Designing a nanobody against an AIR9-like A9 domain-containing protein from Malpighiales

Target sequence: MCHAKSVVEDDPLPAIVGLQIIGTAKPGKEVCATGYCTNGTTSCKFAWLRGSDVSSMDYVEGADKASYEITEDDINMYLAVEVKPIDSRARQGQAERIFANDRRKINHQV

Starting nanobody, with both chains numbered sequentially rather than by an antibody scheme: QVQLVESGGGLVQAGGSLRLSCAASGSISSIFEMGWYRQAPGKQRELVAAISFDGSAIYADSVKGRFTLSRDNAKNTVYLQMNSLKPEDTAVYYCNVGGSLQYWGQGTQVTVSS

The predicted pose of the binder on its target:
């Protein structure tokens, strides 16, 4: 049954705006996901992904922090972070994903 | 809109210490990441250190082991403790939030004399 109520639907899910990656995307260096929390976001779950093809990425085991140390395993791979915003009621918003290194494969040392 | 207030810069002799702070205010739900960048005359602005709300931090190689970034989430304030300062640390230091090109502080001058 559809319920029409006068209560305003002002309860948007938690969200991240402006997701970016900062830092130097080279082996031996660290990068960090950045962005803004909106709609009551109080925490985020992070997951890093890599793959030789942008359409077929695998999660990096154990990489669940905002920061990520780039290693030799990342050379000639695309690297991305996926961020899922969470509010104080444990509601989960849309996961956002962005590629490191301007969506180019990680190359060897600087 | 987010406002950033930086403080703590100054003149110090090599080997000395300074502590920078940056307080963020305005219409914010929470700030994902806060960081410090610096720019010396004739050089491009470079990342010094950044810290996320989960406490994870990254540092430029040139400052690792000498600088420590910490964060007070309740106050939306970050502190950059700069120890063992060198003349090459001389620069204007800028606070940034969320990696946004729109939200920068005015900058605070750090000058390290030899």
């Amino acid at each position: 049954m559809c319920h029409a109520k006068s209560v305003v639907e002002d309860d948007p899910l938690p969200a991240i705006v402006g997701l970016q990656i900062i830092g130097t995307a080279k082996p031996g260096k660290e990068v960090c996901a950045t962005g803004y929390c909106t709609n009551g976001t109080t925490s985020c779950k992070f997951a890093w992904l890599r793959g030789s093809d942008v359409s077929s990425m695998d999660y990096v085991e154990g990489a669940d922090k905002a920061s990520y140390e780039i290693t030799e395993d990342d050379i000639n791979m695309y690297l991305a972070v996926e961020v899922k915003p969470i509010d104080s009621r444990a509601r989960q918003g849309q996961a956002e994903r962005i590629f490191a290194n301007d969506r180019r494969k990680i190359n060897h040392q600087v | 809109q987010v406002q950033l207030v930086e403080s703590g810069g100054g003149l110090v002799q090599a080997g000395g210490s300074l502590r920078l702070s940056c307080a963020a205010s305005g219409s914010i739900s929470s700030i994902f990441e806060m960081g410090w960048y610096r720019q010396a005359p004739g050089k491009q602005r470079e990342l010094v250190a950044a810290i996320s709300f989960d406490g994870s931090a990254i540092y430029a190689d040139s400052v690792k082991g000498r600088f420590t970034l910490s964060r007070d989430n309740a106050k939306n304030t970050v502190y950059l403790q700069m120890n063992s300062l060198k003349p090459e640390d001389t620069a204007v230091y800028y606070c940034n939030v969320g990696g946004s090109l729109q939200y920068w502080g005015q900058g605070t001058q750090v000058t390290v004399s030899s």

All structures and binding effects described here come from computation, not measurement.

What does S56T do in the binder's CDR2, where the serine only grazes the target's A66 and S67? The design is a much poorer predicted binder than its parent, the starting nanobody. It has no reliable modelled position on the target, so there are no new contacts to read. Threonine's extra methyl may be awkward here.

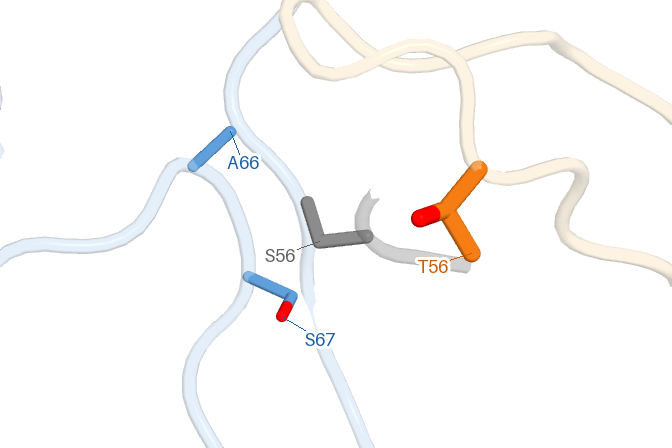
S56T beside target A66 and S67, with the old side chain gray, the new one orange and target residues blue. These views use one predicted model apiece and draw its polar contacts as dashes; some don't hold up in repeat predictions, and the text doesn't count them.

How does G99R fare in CDR3, where the binder's glycine lightly brushes target Q20 and T34? Predicted affinity decreases sharply, and the complex cannot be modelled with confidence. Glycine takes little room and allows unusual backbone angles, and the loop may need either property.

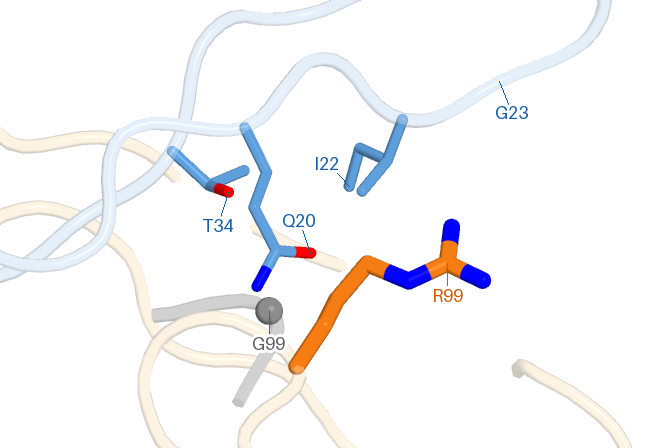
G99R with target Q20, I22, G23 and T34.

What about S56N, which puts an amide in place of the binder serine lying loosely against target A66 and S67? This design is expected to be a far weaker binder. Its placement is uncertain, but asparagine and threonine are both larger than serine, which suggests that size or shape matters here.

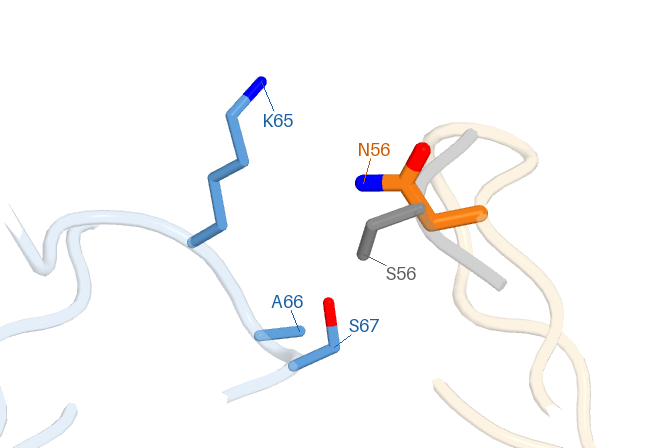
S56N with target K65, A66 and S67.

Next door in CDR2, binder A57 makes only glancing contact with target E30, so what follows from A57N? The nanobody is predicted to bind much more weakly, with no dependable binding geometry. So faint an original contact does not explain the loss.

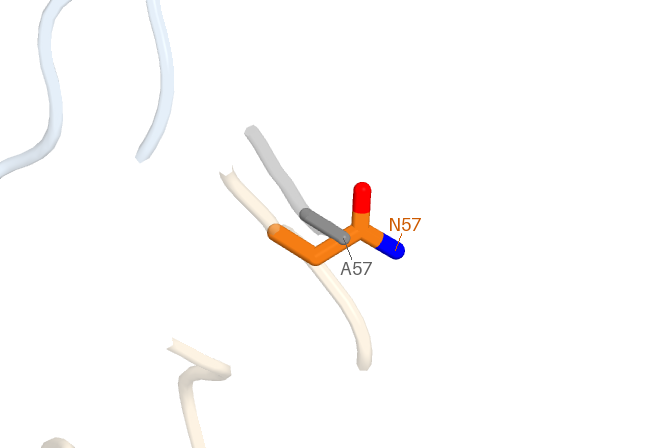
A57N, with no target residue close enough to be drawn.

What happens with G98R in CDR3, where the binder's glycine hydrogen-bonds to target T34 through its backbone? Predicted affinity increases, and this design becomes the parent. The arginine hydrogen-bonds to T34 and rests against target Y36. Binder Q102 also meets Y36, and binder G99 gains a backbone hydrogen bond with target C37, while binder F32, E33 and F53 lose packing against target V83, T34 and C37, respectively. A side chain that can reach the tyrosine ring probably helps anchor CDR3.

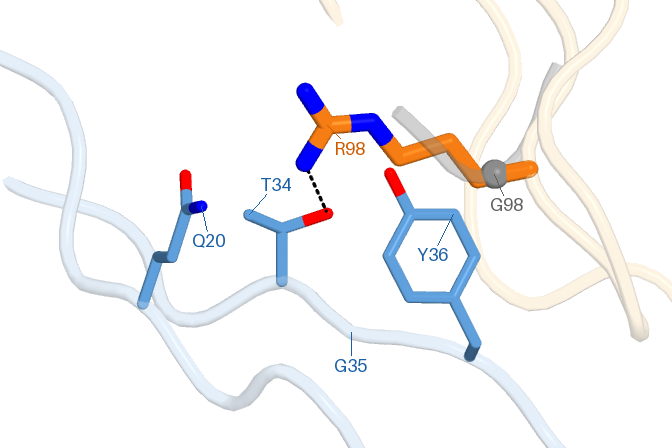
G98R with target Q20, T34, G35 and Y36, the old binder overlaid on the new pose.

Binder D54, in CDR2, hydrogen-bonds to the backbone of target A66, so what is the effect of D54F? The result is a much poorer predicted binder that settles into no clear position. Phenylalanine's side chain cannot make that bond, and its bulk may add to the cost.

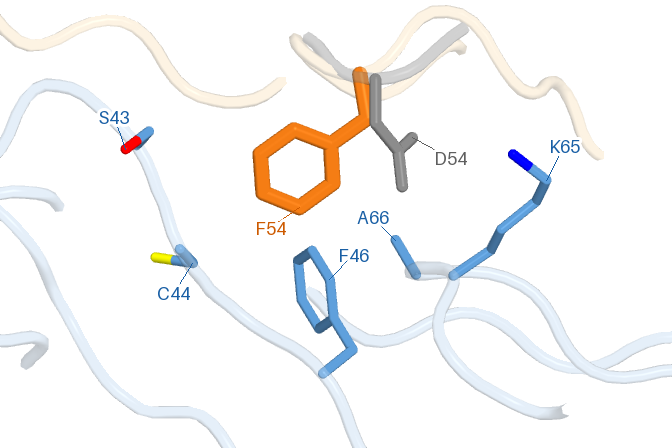
D54F overlaid on the parent's pose, with target S43, C44, F46, K65 and A66.

How does A57L compare, with leucine replacing the binder alanine that now skims target E30 and S67? Predicted affinity falls steeply, and no trustworthy complex emerges. Since both a polar and a greasy replacement fare badly, CDR2 may need a small residue here.

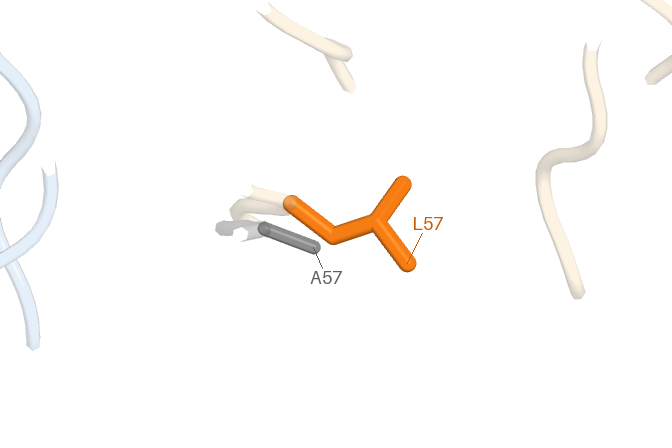
A57L, with no target residue near enough to appear.

What comes of S100A, which removes the hydroxyl from a CDR3 serine just touching target Y36 and C37? The design is expected to be a much weaker binder, and its docking is unresolved. The hydroxyl might support the loop's shape, but the contacts offer no explanation.

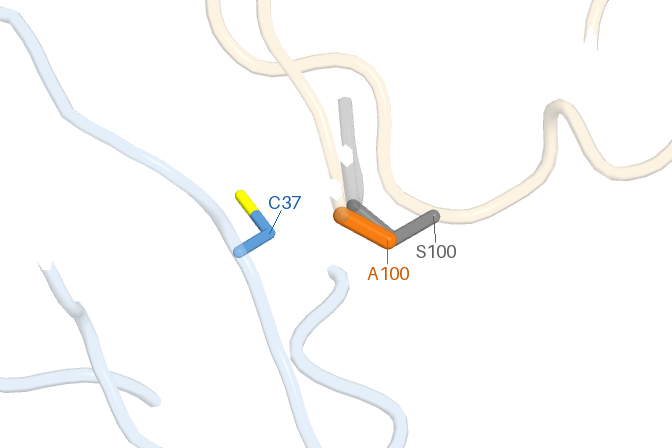
S100A beside target C37.

And L101K, at a CDR3 leucine that only brushes target Y36? This nanobody is predicted to bind far more weakly and cannot be placed reliably. Exchanging a hydrophobic side chain for a charged one may disturb the loop itself, since little direct contact is at stake.

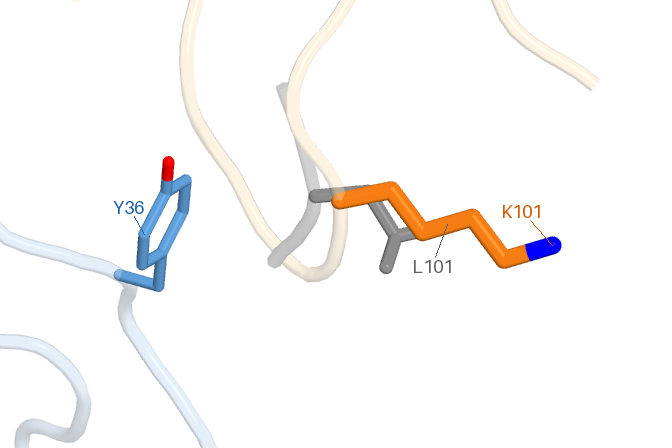
L101K overlaid on the parent's pose, beside target Y36.

Binder Q102, also in CDR3, lies against target Y36, so how does Q102R turn out? Predicted affinity decreases greatly, leaving no credible model of the complex. Arginine can stack on aromatic rings, but a further positive charge near the binder's R98 may be unwelcome.

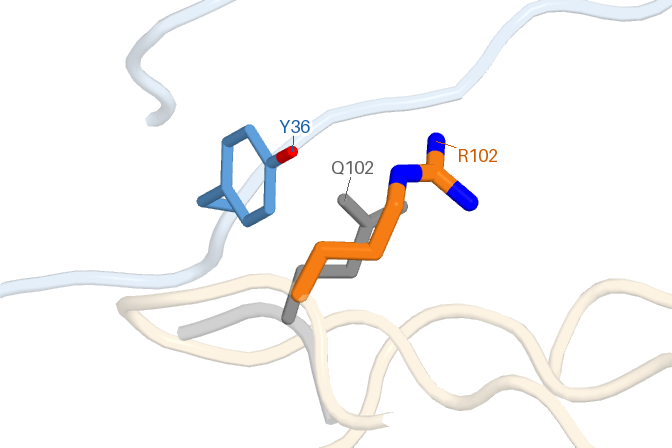
Q102R overlaid on the parent's pose, beside target Y36.

What does F53I do in CDR2, where the binder's phenylalanine sits against target S43, C44 and F46? The design is a better predicted binder and takes over as the parent, with R98 retained. Isoleucine gives up S43 but keeps C44 and F46, and binder D54 now reaches F46 too. A smaller hydrophobic side chain may let the loop settle more closely on this nonpolar patch.

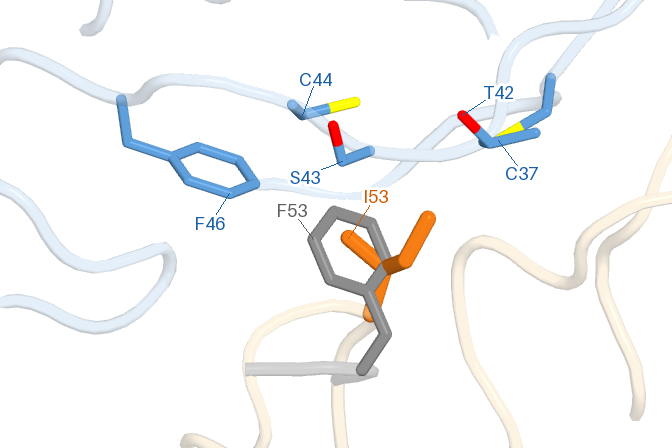
F53I with target C37, T42, S43, C44 and F46.

In this parent, binder S56 hydrogen-bonds to the backbone of target S67, so what does S56T do now? The nanobody is expected to be a weaker binder. Threonine touches target K65, but the bond to S67 is gone. It still carries a hydroxyl, so its branched shape probably keeps that group from lining up.

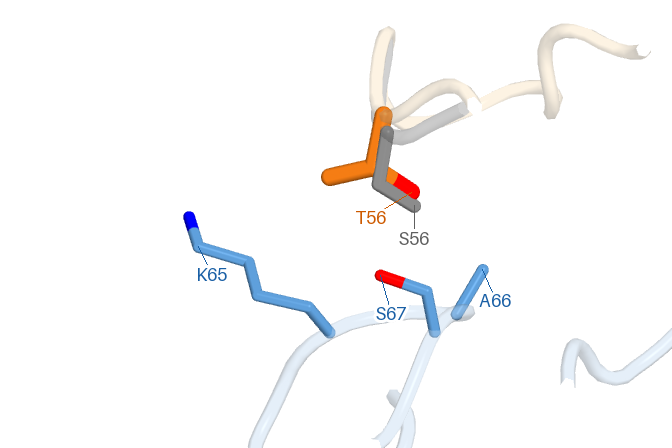
S56T with target K65, A66 and S67.

Turning to CDR1, where binder E33 hydrogen-bonds to target T34, what is the effect of E33N? Predicted affinity drops substantially. Asparagine still bonds to T34, leans on it and adds a bond to the backbone of target A33. However, binder I53 loses target C44 and F46, and binder R98 shifts its packing from target Y36 to T34. The shorter side chain may make its local bonds at the expense of the wider fit.

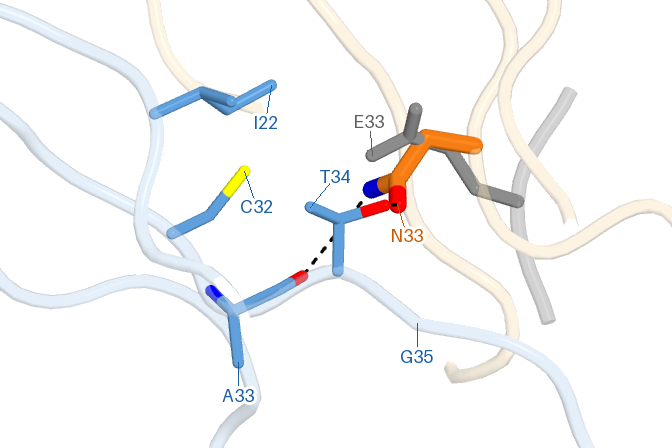
E33N with target I22, C32, A33, T34 and G35.

How does S56Q fare, with a longer side chain replacing the binder serine that bonds to the backbone of target S67? It gives a far poorer predicted binder. Glutamine touches target K65 and bonds to S67, though no longer to its backbone, and binder D54 gains contact with target A66. Serine's compact reach to that backbone seems hard to replace.

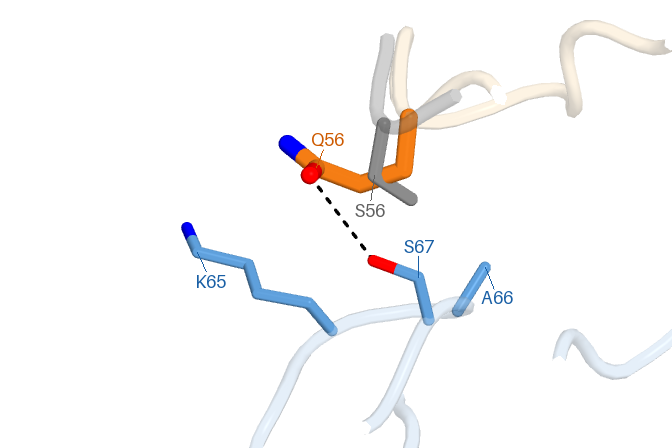
Target K65, A66 and S67 around S56Q.

Binder R98 now hydrogen-bonds to target Q20 and rests on target Y36, so what follows from R98N? The design is predicted to bind more tightly and becomes the parent, keeping I53. Asparagine bonds to Q20 through its own backbone, bonds to the backbone of target G35, and nestles against G35 and Y36. Binder E33 gains packing on target I22 and T34, and binder S56 adds a bond to target S67. The bond from binder G99 to target C37 disappears, as does binder Q102's contact with Y36. A short amide probably suits the exposed backbone at G35 while still reaching the tyrosine.

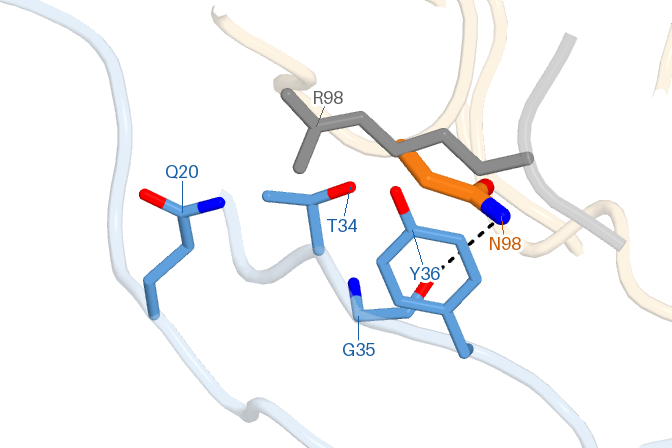
R98N with target Q20, T34, G35 and Y36.

What happens with E33A, now that the binder's glutamate lies against target I22 and T34 and hydrogen-bonds to T34? This design is expected to be a much weaker binder. Alanine keeps only the packing on T34. Binder N98 gains a backbone bond to T34, but binder G99 loses one to target Q20. Together with E33N, this suggests that glutamate's length or charge matters beyond simply bonding to T34.

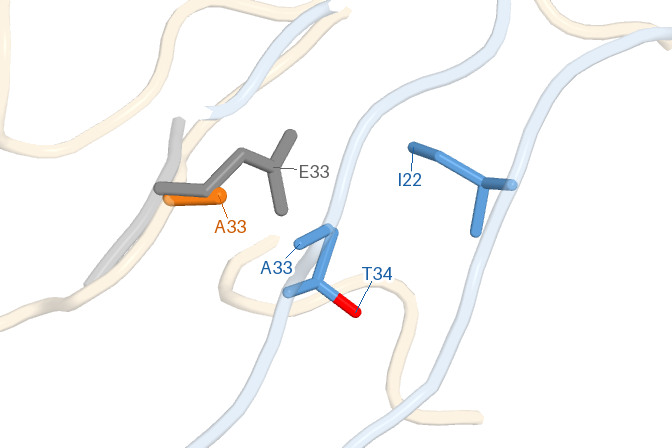
E33A with target I22, A33 and T34.

What about S52Y in CDR2, where the binder's serine makes only slight contact with target A33 and A66? Predicted affinity decreases markedly, and the binding arrangement becomes uncertain. There may be too little room for a tyrosine ring between the two proteins.

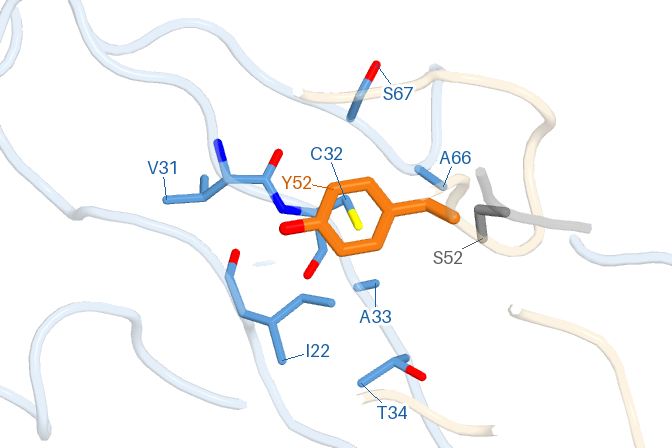
S52Y overlaid on the parent's pose, with target I22, V31, C32, A33, T34, A66 and S67.

What does N98G do, restoring glycine where the binder's asparagine engages target Q20, G35 and Y36? The nanobody is predicted to bind much more weakly. Glycine makes only a backbone bond to target T34. Binder F32 gains contact with target L19 and Y36, and binder I58 with target I22, but binder E33 loses I22, and binder S56 loses target K65 and a bond to target S67. The asparagine appears to steady the interface well beyond its own loop.

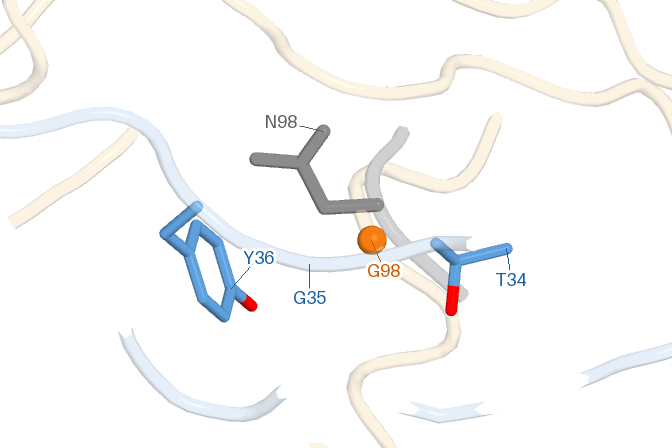
N98G with target T34, G35 and Y36.

The best design overall carries F53I and G98N, the latter reached by way of arginine. It is a far better predicted binder than the starting nanobody, and its interface is modelled with confidence.

Final sequence: QVQLVESGGGLVQAGGSLRLSCAASGSISSIFEMGWYRQAPGKQRELVAAISIDGSAIYADSVKGRFTLSRDNAKNTVYLQMNSLKPEDTAVYYCNVNGSLQYWGQGTQVTVSS

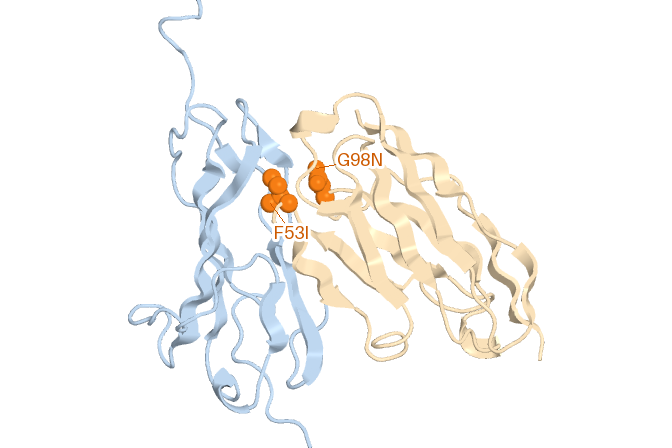
The final complex, with the target pale blue, the binder pale orange and the side chains that differ from the start as orange spheres.

For this target, the predictions favor a hydrophobic core with closely fitted polar groups around it. Binder F32 covers a patch including target I16, C37, F46 and V83, while binder position 53 meets target C44 and F46, with isoleucine preferred to phenylalanine. At binder position 98, asparagine is favored for target G35 and Y36, ahead of arginine and well ahead of glycine. Around these, the binder does best with glutamate at 33 for target I22 and T34, aspartate at 54 for the backbone of target A66, and serine at 56 for target S67.

The model also has binder S30 bonding to the backbone of target C37, binder I58 lying along target E30 to C32, and salt bridges from binder D61 and K64 to target K29 and E30, respectively. Like F32, these binder positions are never varied, so their importance is inferred from contacts alone.

The predictions argue against shortening binder E33, enlarging binder S52, D54, S56, A57 or G99, removing the hydroxyl of binder S100, or adding positive charge at binder positions 101 and 102. Several of these residues hardly meet the target, so a light contact should not be taken as free space.